Side-chain substitutions in a minibinder against MESH1

The target, guanosine-3',5'-bis(diphosphate) 3'-pyrophosphohydrolase MESH1: MNMLLETVDFSAEKHRNQRRKDPDTAENTPAVLVFAGVARILSHEGGITDLETALLHDTVEDTDTTIDELEAVFGPTVARIVQEVTDDKSLPKEERKRLQVEHAPHRSHQAKLVKLADKLYNLRDLNRCTRTGWTAERVQEYFAWASRVVKGLRGTSAALEEKLQQLFLERRVGTT

The starting binder, 63 residues long: SKEKEERIEELTSIVKDLLELILSLSYKYEESGGKSKIVARQIVEAWDDMVINTKILKKVINN

In silico complex, binder last:
């Protein structure tokens, strides 16, 4: 509970500017909706009660938060897990995507759980609404890339992996 | 004190219930295809309430 309370305060403070928005738009809402969606998948579909990493997983990528700052507030365990799920934005996008595939099998169990939930959320979101400017081919390529990342995460959560497998089968992308 | 412990338990329950409400609303938002402005607003409101109650709870714990 104390760790959850610190996480809520920290996340709210770091995303403050993202929360100021037009009442009719979802631009600040997408940040909170992503946090809520990933946390719901971990808790309700994955059976995971430790949600701190889900709430923090985008903080370094989407704000000026550093891993050192997270370590100071939450300790080395949480900071390491968040670092494991955070892309290095100094690298080109295609390199970041390649590294996700390469690193997936070597991540900690907790980081793998967060990554599974993140992929499940994003793939369902993409099925619900094709992103502006995306062709069907680009959607298919994203699913194919995601299937390669998820292949490296296998053996972590049967519940989440089964749901991801169903999405991949529907898109006719290969998993093993 | 007993009163302080009871207040902590009450606030902890409120924060926990708000978190579960947010997770349940996330499911409803997904069912809407990610398009319900009403549900999105409900999530933001529940989140803001959770932040407020978290701050109150931390003050009670630290006093």
């Amino acid at each position: 509970m104390n760790m959850l309370l610190e996480t809520v305060d920290f996340s709210a403070e770091k995303h403050r500017n993202q929360r100021r928005k037009d009442p009719d738009t979802a631009e600040n809402t997408p940040a909170v909706l992503v946090f809520a969606g990933v946390a719901r998948i971990l808790s309700h579909e994955g059976g995971i009660t430790d949600l701190e990493t889900a709430l923090l997983h985008d903080t370094v990528e989407d704000t000026d938060t550093t891993i050192d700052e997270l370590e100071a507030v939450f300790g080395p365990t949480v900071a390491r897990i968040v670092q494991e799920v955070t892309d290095d934005k100094s690298l080109p996008k295609e390199e970041r995507k390649r590294l996700q595939v390469e690193h997936a099998p070597h991540r900690s169990h907790q980081a793998k759980l967060v990554k599974l939930a993140d992929k499940l959320y994003n793939l369902r979101d993409l099925n619900r609404c094709t992103r502006t400017g995306w062709t069907a081919e680009r959607v298919q390529e994203y699913f194919a890339w995601a299937s390669r990342v998820v292949k490296g995460l296998r053996g972590t959560s049967a519940a989440l992996e089964e749901k991801l497998q169903q999405l991949f089968l529907e898109r006719r992308v290969g998993t093993t | 004190s007993k009163e302080k412990e009871e207040r902590i338990e009450e606030l902890t329950s409120i924060v926990k219930d708000l978190l579960e409400l947010i997770l349940s609303l996330s499911y409803k938002y997904e069912e809407s295809g990610g398009k319900s402005k009403i549900v999105a607003r409900q999530i933001v409101e529940a989140w803001d309430d959770m932040v407020i109650n978290t701050k109150i709870l931390k003050k009670v714990i630290n006093n």

The site on MESH1 is mostly helical. One stretch offers nonpolar Leu5, Val8 and Ala12 beside acidic Glu6, Asp9 and Glu13. Another offers Val32, Leu33, Ala36 and Ala39, followed by Arg40 and His44. The binder's first helix lies mainly along the latter stretch, while its second runs from the target's Leu33 across to Leu5. All structures and effects on binding described here are computed rather than measured, and they may be mistaken.

The first design combines L23K and M50F. The binder's Leu23, in the first helix, rests against the target's Ala39, Arg40 and His44, and its Met50, in the second, touches the target's Val8. The predicted effect is strongly negative, and no reliable pose emerges. Lysine probably suits a nonpolar contact beside an arginine poorly, though the rigid phenylalanine ring could also crowd the interface.

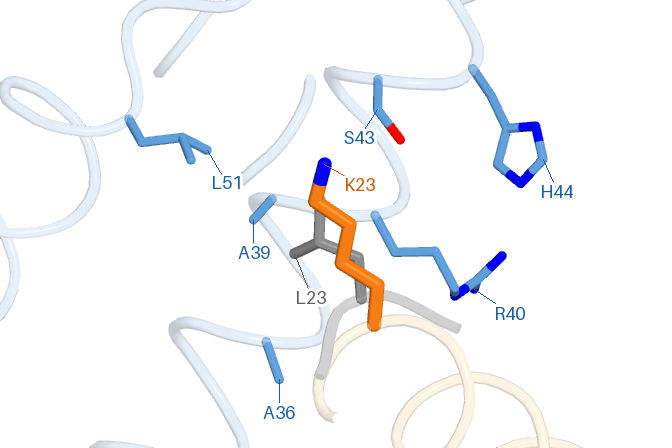
L23K near the target's Ala39, Arg40 and His44, with the old side chain in gray, the new one in orange and target residues in blue. Dashes in these pictures mark polar contacts in a single prediction; the description keeps to bonds found in a majority of the models.

The next design pairs E30A with I43L. Glu30, in the binder's first helix, forms salt bridges with the target's Arg40 and Arg128, while Ile43, in its second, meets the target's Leu33. This design ranks far worse than the start and cannot be placed with confidence. Alanine has no charge to offer the arginines, and leucine branches differently from isoleucine, so either change may contribute.

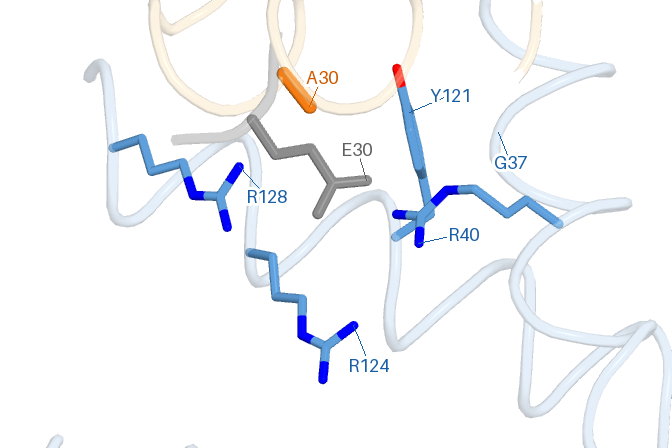
E30A with the target's Arg40, Arg124 and Arg128.

L23D and K58N change both helices. The binder's Leu23 contacts the target's Ala39, Arg40 and His44, and its Lys58 lies along the target's Leu5 while pairing with Glu6 and Asp9. The design comes out far behind the start in the prediction, with no dependable binding mode. Aspartate might seem a match for the target's Arg40, but it likely cannot replace leucine's packing, and asparagine gives up lysine's reach and charge.

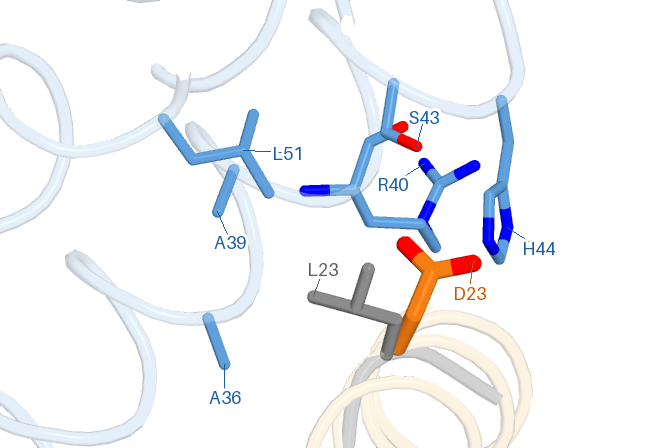
L23D, laid onto the earlier design's pose, beside the target's Ala39, Arg40 and His44.

Another design joins L23S to W47Y. The binder's Leu23 sits on the same target patch around Ala39, and its Trp47, in the second helix, covers the target's Ser11, Ala12 and Val32. The pair is predicted to be very damaging, and the binder's position becomes uncertain. Both replacements are smaller and carry a hydroxyl, which suggests a loss of buried nonpolar surface.

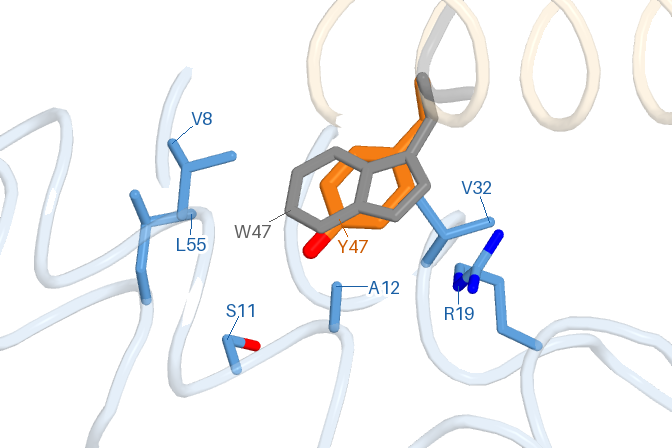
W47Y among the target's Val8, Ser11, Ala12 and Val32.

E20L and I43E remove an acid from the first helix and add one to the second. The binder's Glu20 hydrogen-bonds to the target's His44, and its Ile43 touches the target's Leu33. Relative to the start, the predicted effect is strongly negative. No convincing complex forms in the model. Pressing a carboxylate against leucine is a plausible cost, but it cannot be separated from the change at position 20.

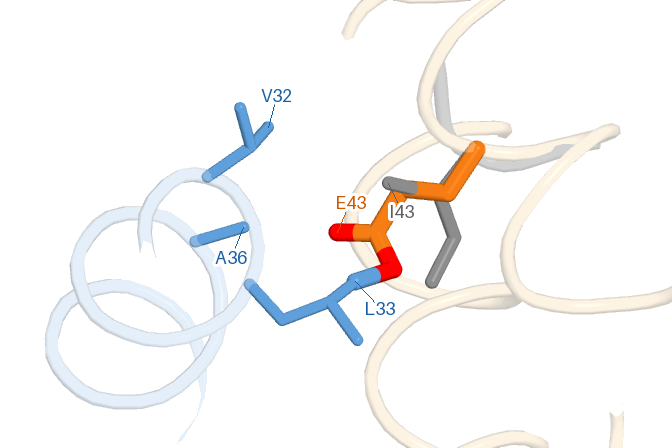
I43E facing the target's Val32, Leu33 and Ala36.

D48P and I61M both fall in the binder's second helix, where Asp48 makes a salt bridge with the target's Arg19 and Ile61 only grazes the target's Leu5. The design ranks far worse than the start, without a trustworthy pose. Proline is the likelier cause, since it removes the charge and also lacks the backbone amide hydrogen that a helix uses.

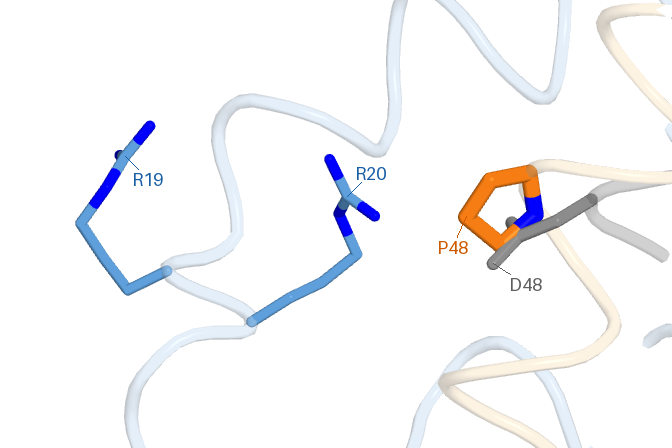
D48P near the target's Arg19 and Arg20.

I61M appears again, now with L19V in the first helix. The binder's Leu19 lightly brushes the target's Leu4 and Leu51, as its Ile61 does the target's Leu5. This design comes out behind the start in the prediction. Val19 keeps the same faint contacts, and Met61 skims the target's Asn2 and Leu5. Elsewhere, the binder's Lys58 gains packing against the target's Asp9, while its Trp47 loses the target's Ala12, which may explain part of the decline. The milder outcome also supports the suspicion about proline in the previous design.

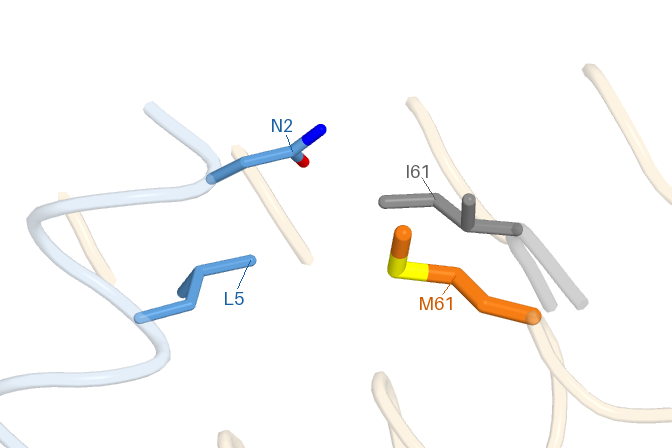
I61M beside the target's Asn2 and Leu5.

E30W and K58Y put aromatic rings at charged positions. The binder's Glu30 pairs with the target's Arg40 and Arg128, and its Lys58 with the target's Glu6 and Asp9. The substitutions are predicted to be severely damaging, leaving the docking unresolved. Added bulk apparently cannot stand in for complementary charge at one or both sites.

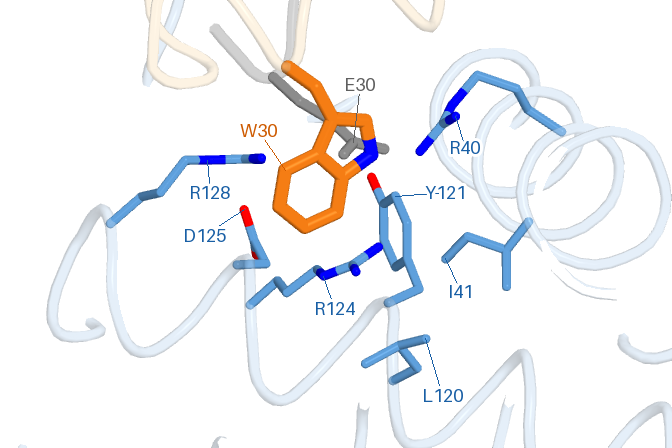
E30W with the target's Arg40, Tyr121, Arg124 and Arg128.

The starting sequence next receives Y29K and G34F. Tyr29, in the binder's first helix, leans on the target's Leu33, and Gly34, in the binder's loop, just reaches the target's Arg128. The predicted effect is positive, so this becomes the best design so far and both substitutions are carried forward. Lys29 hardly meets the target's Leu33, Phe34 has no consistent target contact, and the binder's Glu20 loses its hydrogen bond to the target's His44. These contacts do not explain the gain, and neither substitution can be credited alone.

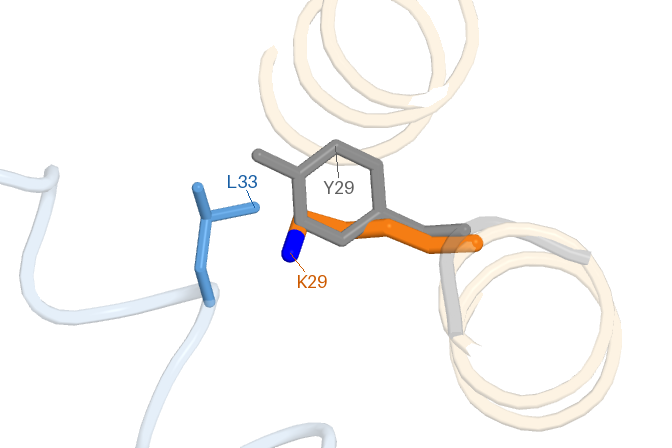
Y29K next to the target's Leu33.

On this new background come E20D and I43L. The binder's Glu20 now has only marginal contact with the target's His44, and its Ile43 fits against the target's Val32 and Leu33. The design ranks far worse than the best design so far. Asp20 makes no lasting contact, and Leu43 retains only Leu33. The binder's Lys29 gains salt bridges to the target's Asp22 and Asp24, but its Trp47 trades the target's Phe35 for Leu33, and its Ala40 and Lys58 lose packing against the target's Leu33 and Leu5, respectively. Both designs containing I43L fare badly, hinting that isoleucine's shape matters, though neither isolates it.

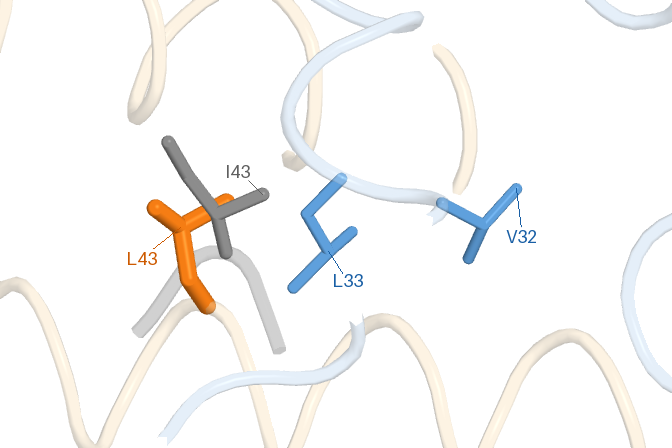
I43L against the target's Val32 and Leu33.

K16Y and K58R replace a lysine in each binder helix. Lys16 touches the target's Met1, and Lys58 engages the target's Leu5, Glu6 and Asp9. In the prediction, the pair comes out far behind. Tyr16 hydrogen-bonds to the target's Asn2 and, along with the binder's Val15, settles against the target's Leu5. Arg58 keeps the salt bridges but loses Leu5, and the binder's Thr54 loses the target's Val8. Preserving charge seems insufficient when the nearby packing is rearranged.

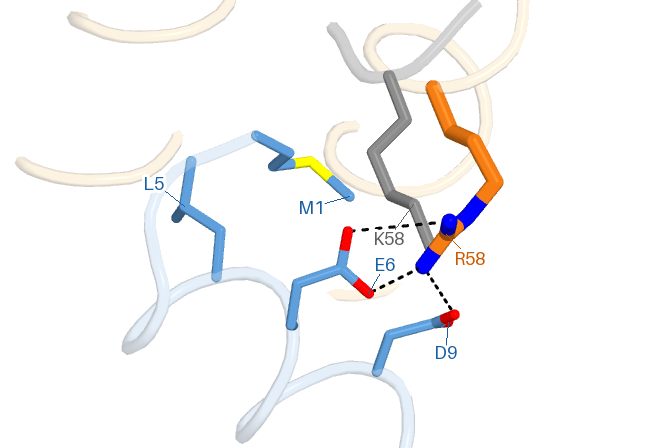
K58R with the target's Leu5, Glu6 and Asp9.

V44Y comes with K58N, both in the second helix. The binder's Val44 sits against Pro30 in a target loop, and its Lys58 has the partners just described. The predicted effect is strongly negative, and the model finds no secure placement. Tyrosine may be too large beside the loop, and asparagine cannot form lysine's salt bridges.

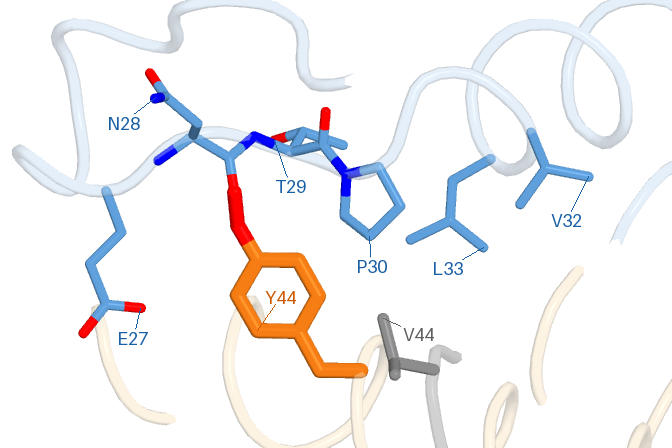
V44Y near the target's Pro30, Val32 and Leu33.

T54V and K55R alter neighbors in the second helix. The binder's Thr54 contacts the target's Leu5 and Val8, and its Lys55 pairs with the target's Asp9. The combination is predicted to be advantageous and is kept, joining Y29K and G34F in the best design so far. Val54 holds the same contacts, while Arg55 bridges to the target's Glu13 as well as Asp9. Valine replaces threonine's hydroxyl with a methyl that should suit nonpolar partners, and arginine's broad charged group can span neighboring acids. Either or both may account for the gain.

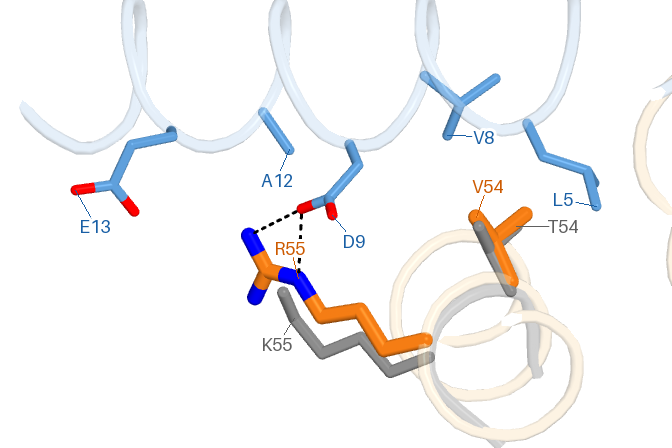
T54V and K55R opposite the target's Leu5, Val8, Asp9 and Glu13.

From there, a design introduces K29N and K58A. The binder's Lys29 is only just in contact with the target's Leu33, while its Lys58 lies against the target's Leu5 and Asp9 and forms salt bridges with Glu6 and Asp9. It ranks far worse, with no reliable pose. Losing Lys58 is the more probable cause, because alanine supplies neither its long hydrocarbon stem nor its charge.

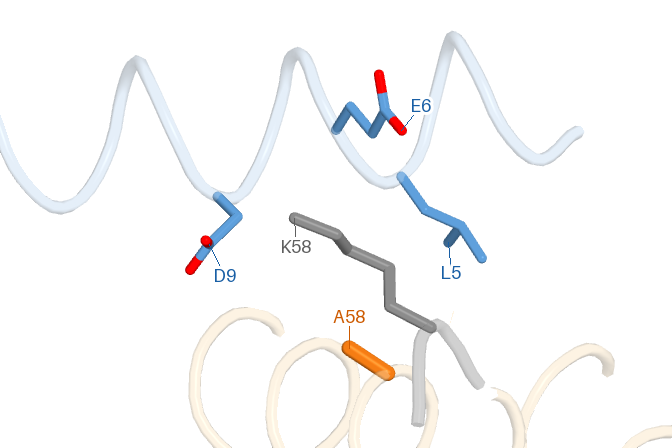
K58A beside the target's Leu5, Glu6 and Asp9.

I43T and W47D lie a turn apart in the second helix. The binder's Ile43 meets the target's Leu33, and its Trp47 now spreads over the target's Val8, Ala12, Val32 and Phe35. These substitutions are predicted to be highly damaging, and the complex is no longer well defined. Small polar side chains probably leave this nonpolar surface poorly covered, and burying aspartate would add a desolvation cost.

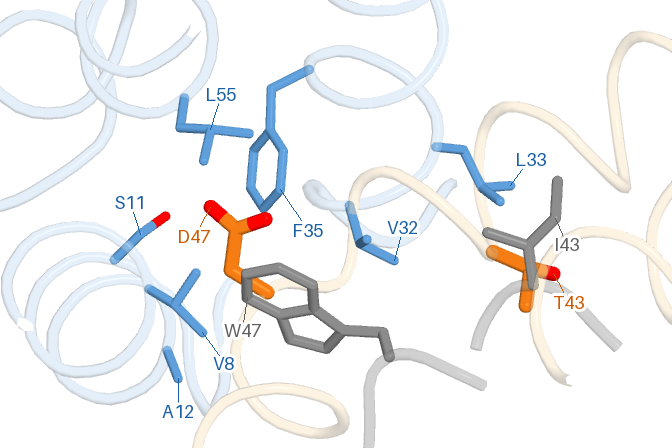
W47D and I43T, laid onto the earlier design's pose, with the target's Val8, Ala12, Val32, Leu33 and Phe35.

L23F and V51I enlarge a nonpolar residue in each helix. The binder's Leu23 touches the target's Ala39, Arg40 and His44, and its Val51 touches the target's Ala12. The design comes out far behind the best design so far in the prediction. Phe23 additionally reaches the target's Ser43 and Leu51, and Ile51 adds the target's Val8. The binder's Glu20 regains its hydrogen bond to the target's His44, but its Ser26 loses packing against the target's Arg40. The added contacts do not explain the result, although crowding is one possibility.

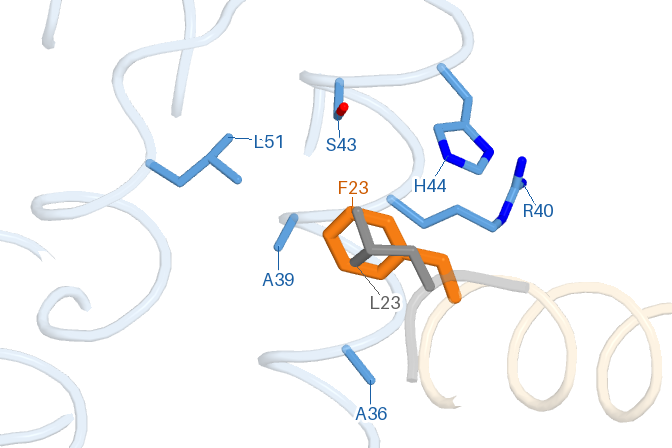
L23F among the target's Ala39, Arg40, Ser43, His44 and Leu51.

The best design overall carries Y29K, G34F, T54V and K55R. It ranks far better than the start, and its interface is predicted with confidence.

Its sequence is: SKEKEERIEELTSIVKDLLELILSLSYKKEESGFKSKIVARQIVEAWDDMVINVRILKKVINN

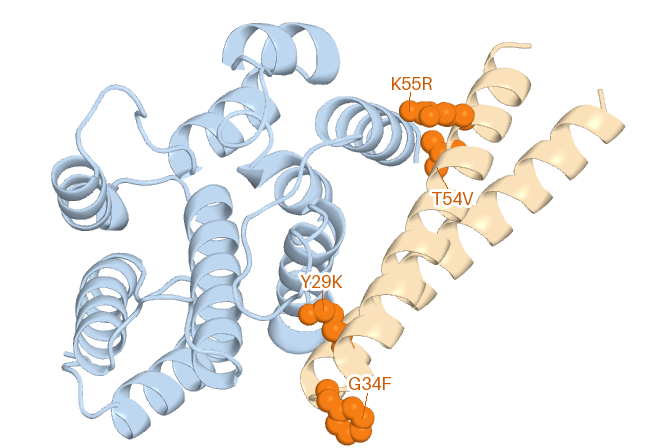
The final complex, with the target in pale blue, the binder in pale orange and the side chains changed by Y29K, G34F, T54V and K55R as orange spheres.

Against MESH1, the predictions favor closely fitted nonpolar side chains bordered by complementary charges. On the binder, that means leucine at 23 for the target's Ala39, Arg40 and His44, isoleucine at 43 for its Leu33, tryptophan at 47 for the surface between its Val8 and Phe35, and a compact residue such as valine at 54 for its Leu5 and Val8. The favored charges are the binder's Glu30 opposite the target's Arg40, and the binder's Arg55 and Lys58 along the target's acidic row of Glu6, Asp9 and Glu13.

Every substitution comes paired with another, so these individual preferences remain inferences. The predictions argue against polar residues at binder positions 23, 43 and 47, loss of charge at 30 or 58, proline within the second helix, and aromatic bulk at 23 or 44. Even leucine at 43 and arginine at 58 appear only in designs that rank far worse, so the predictions seem to favor matching a side chain's shape as well as its chemistry.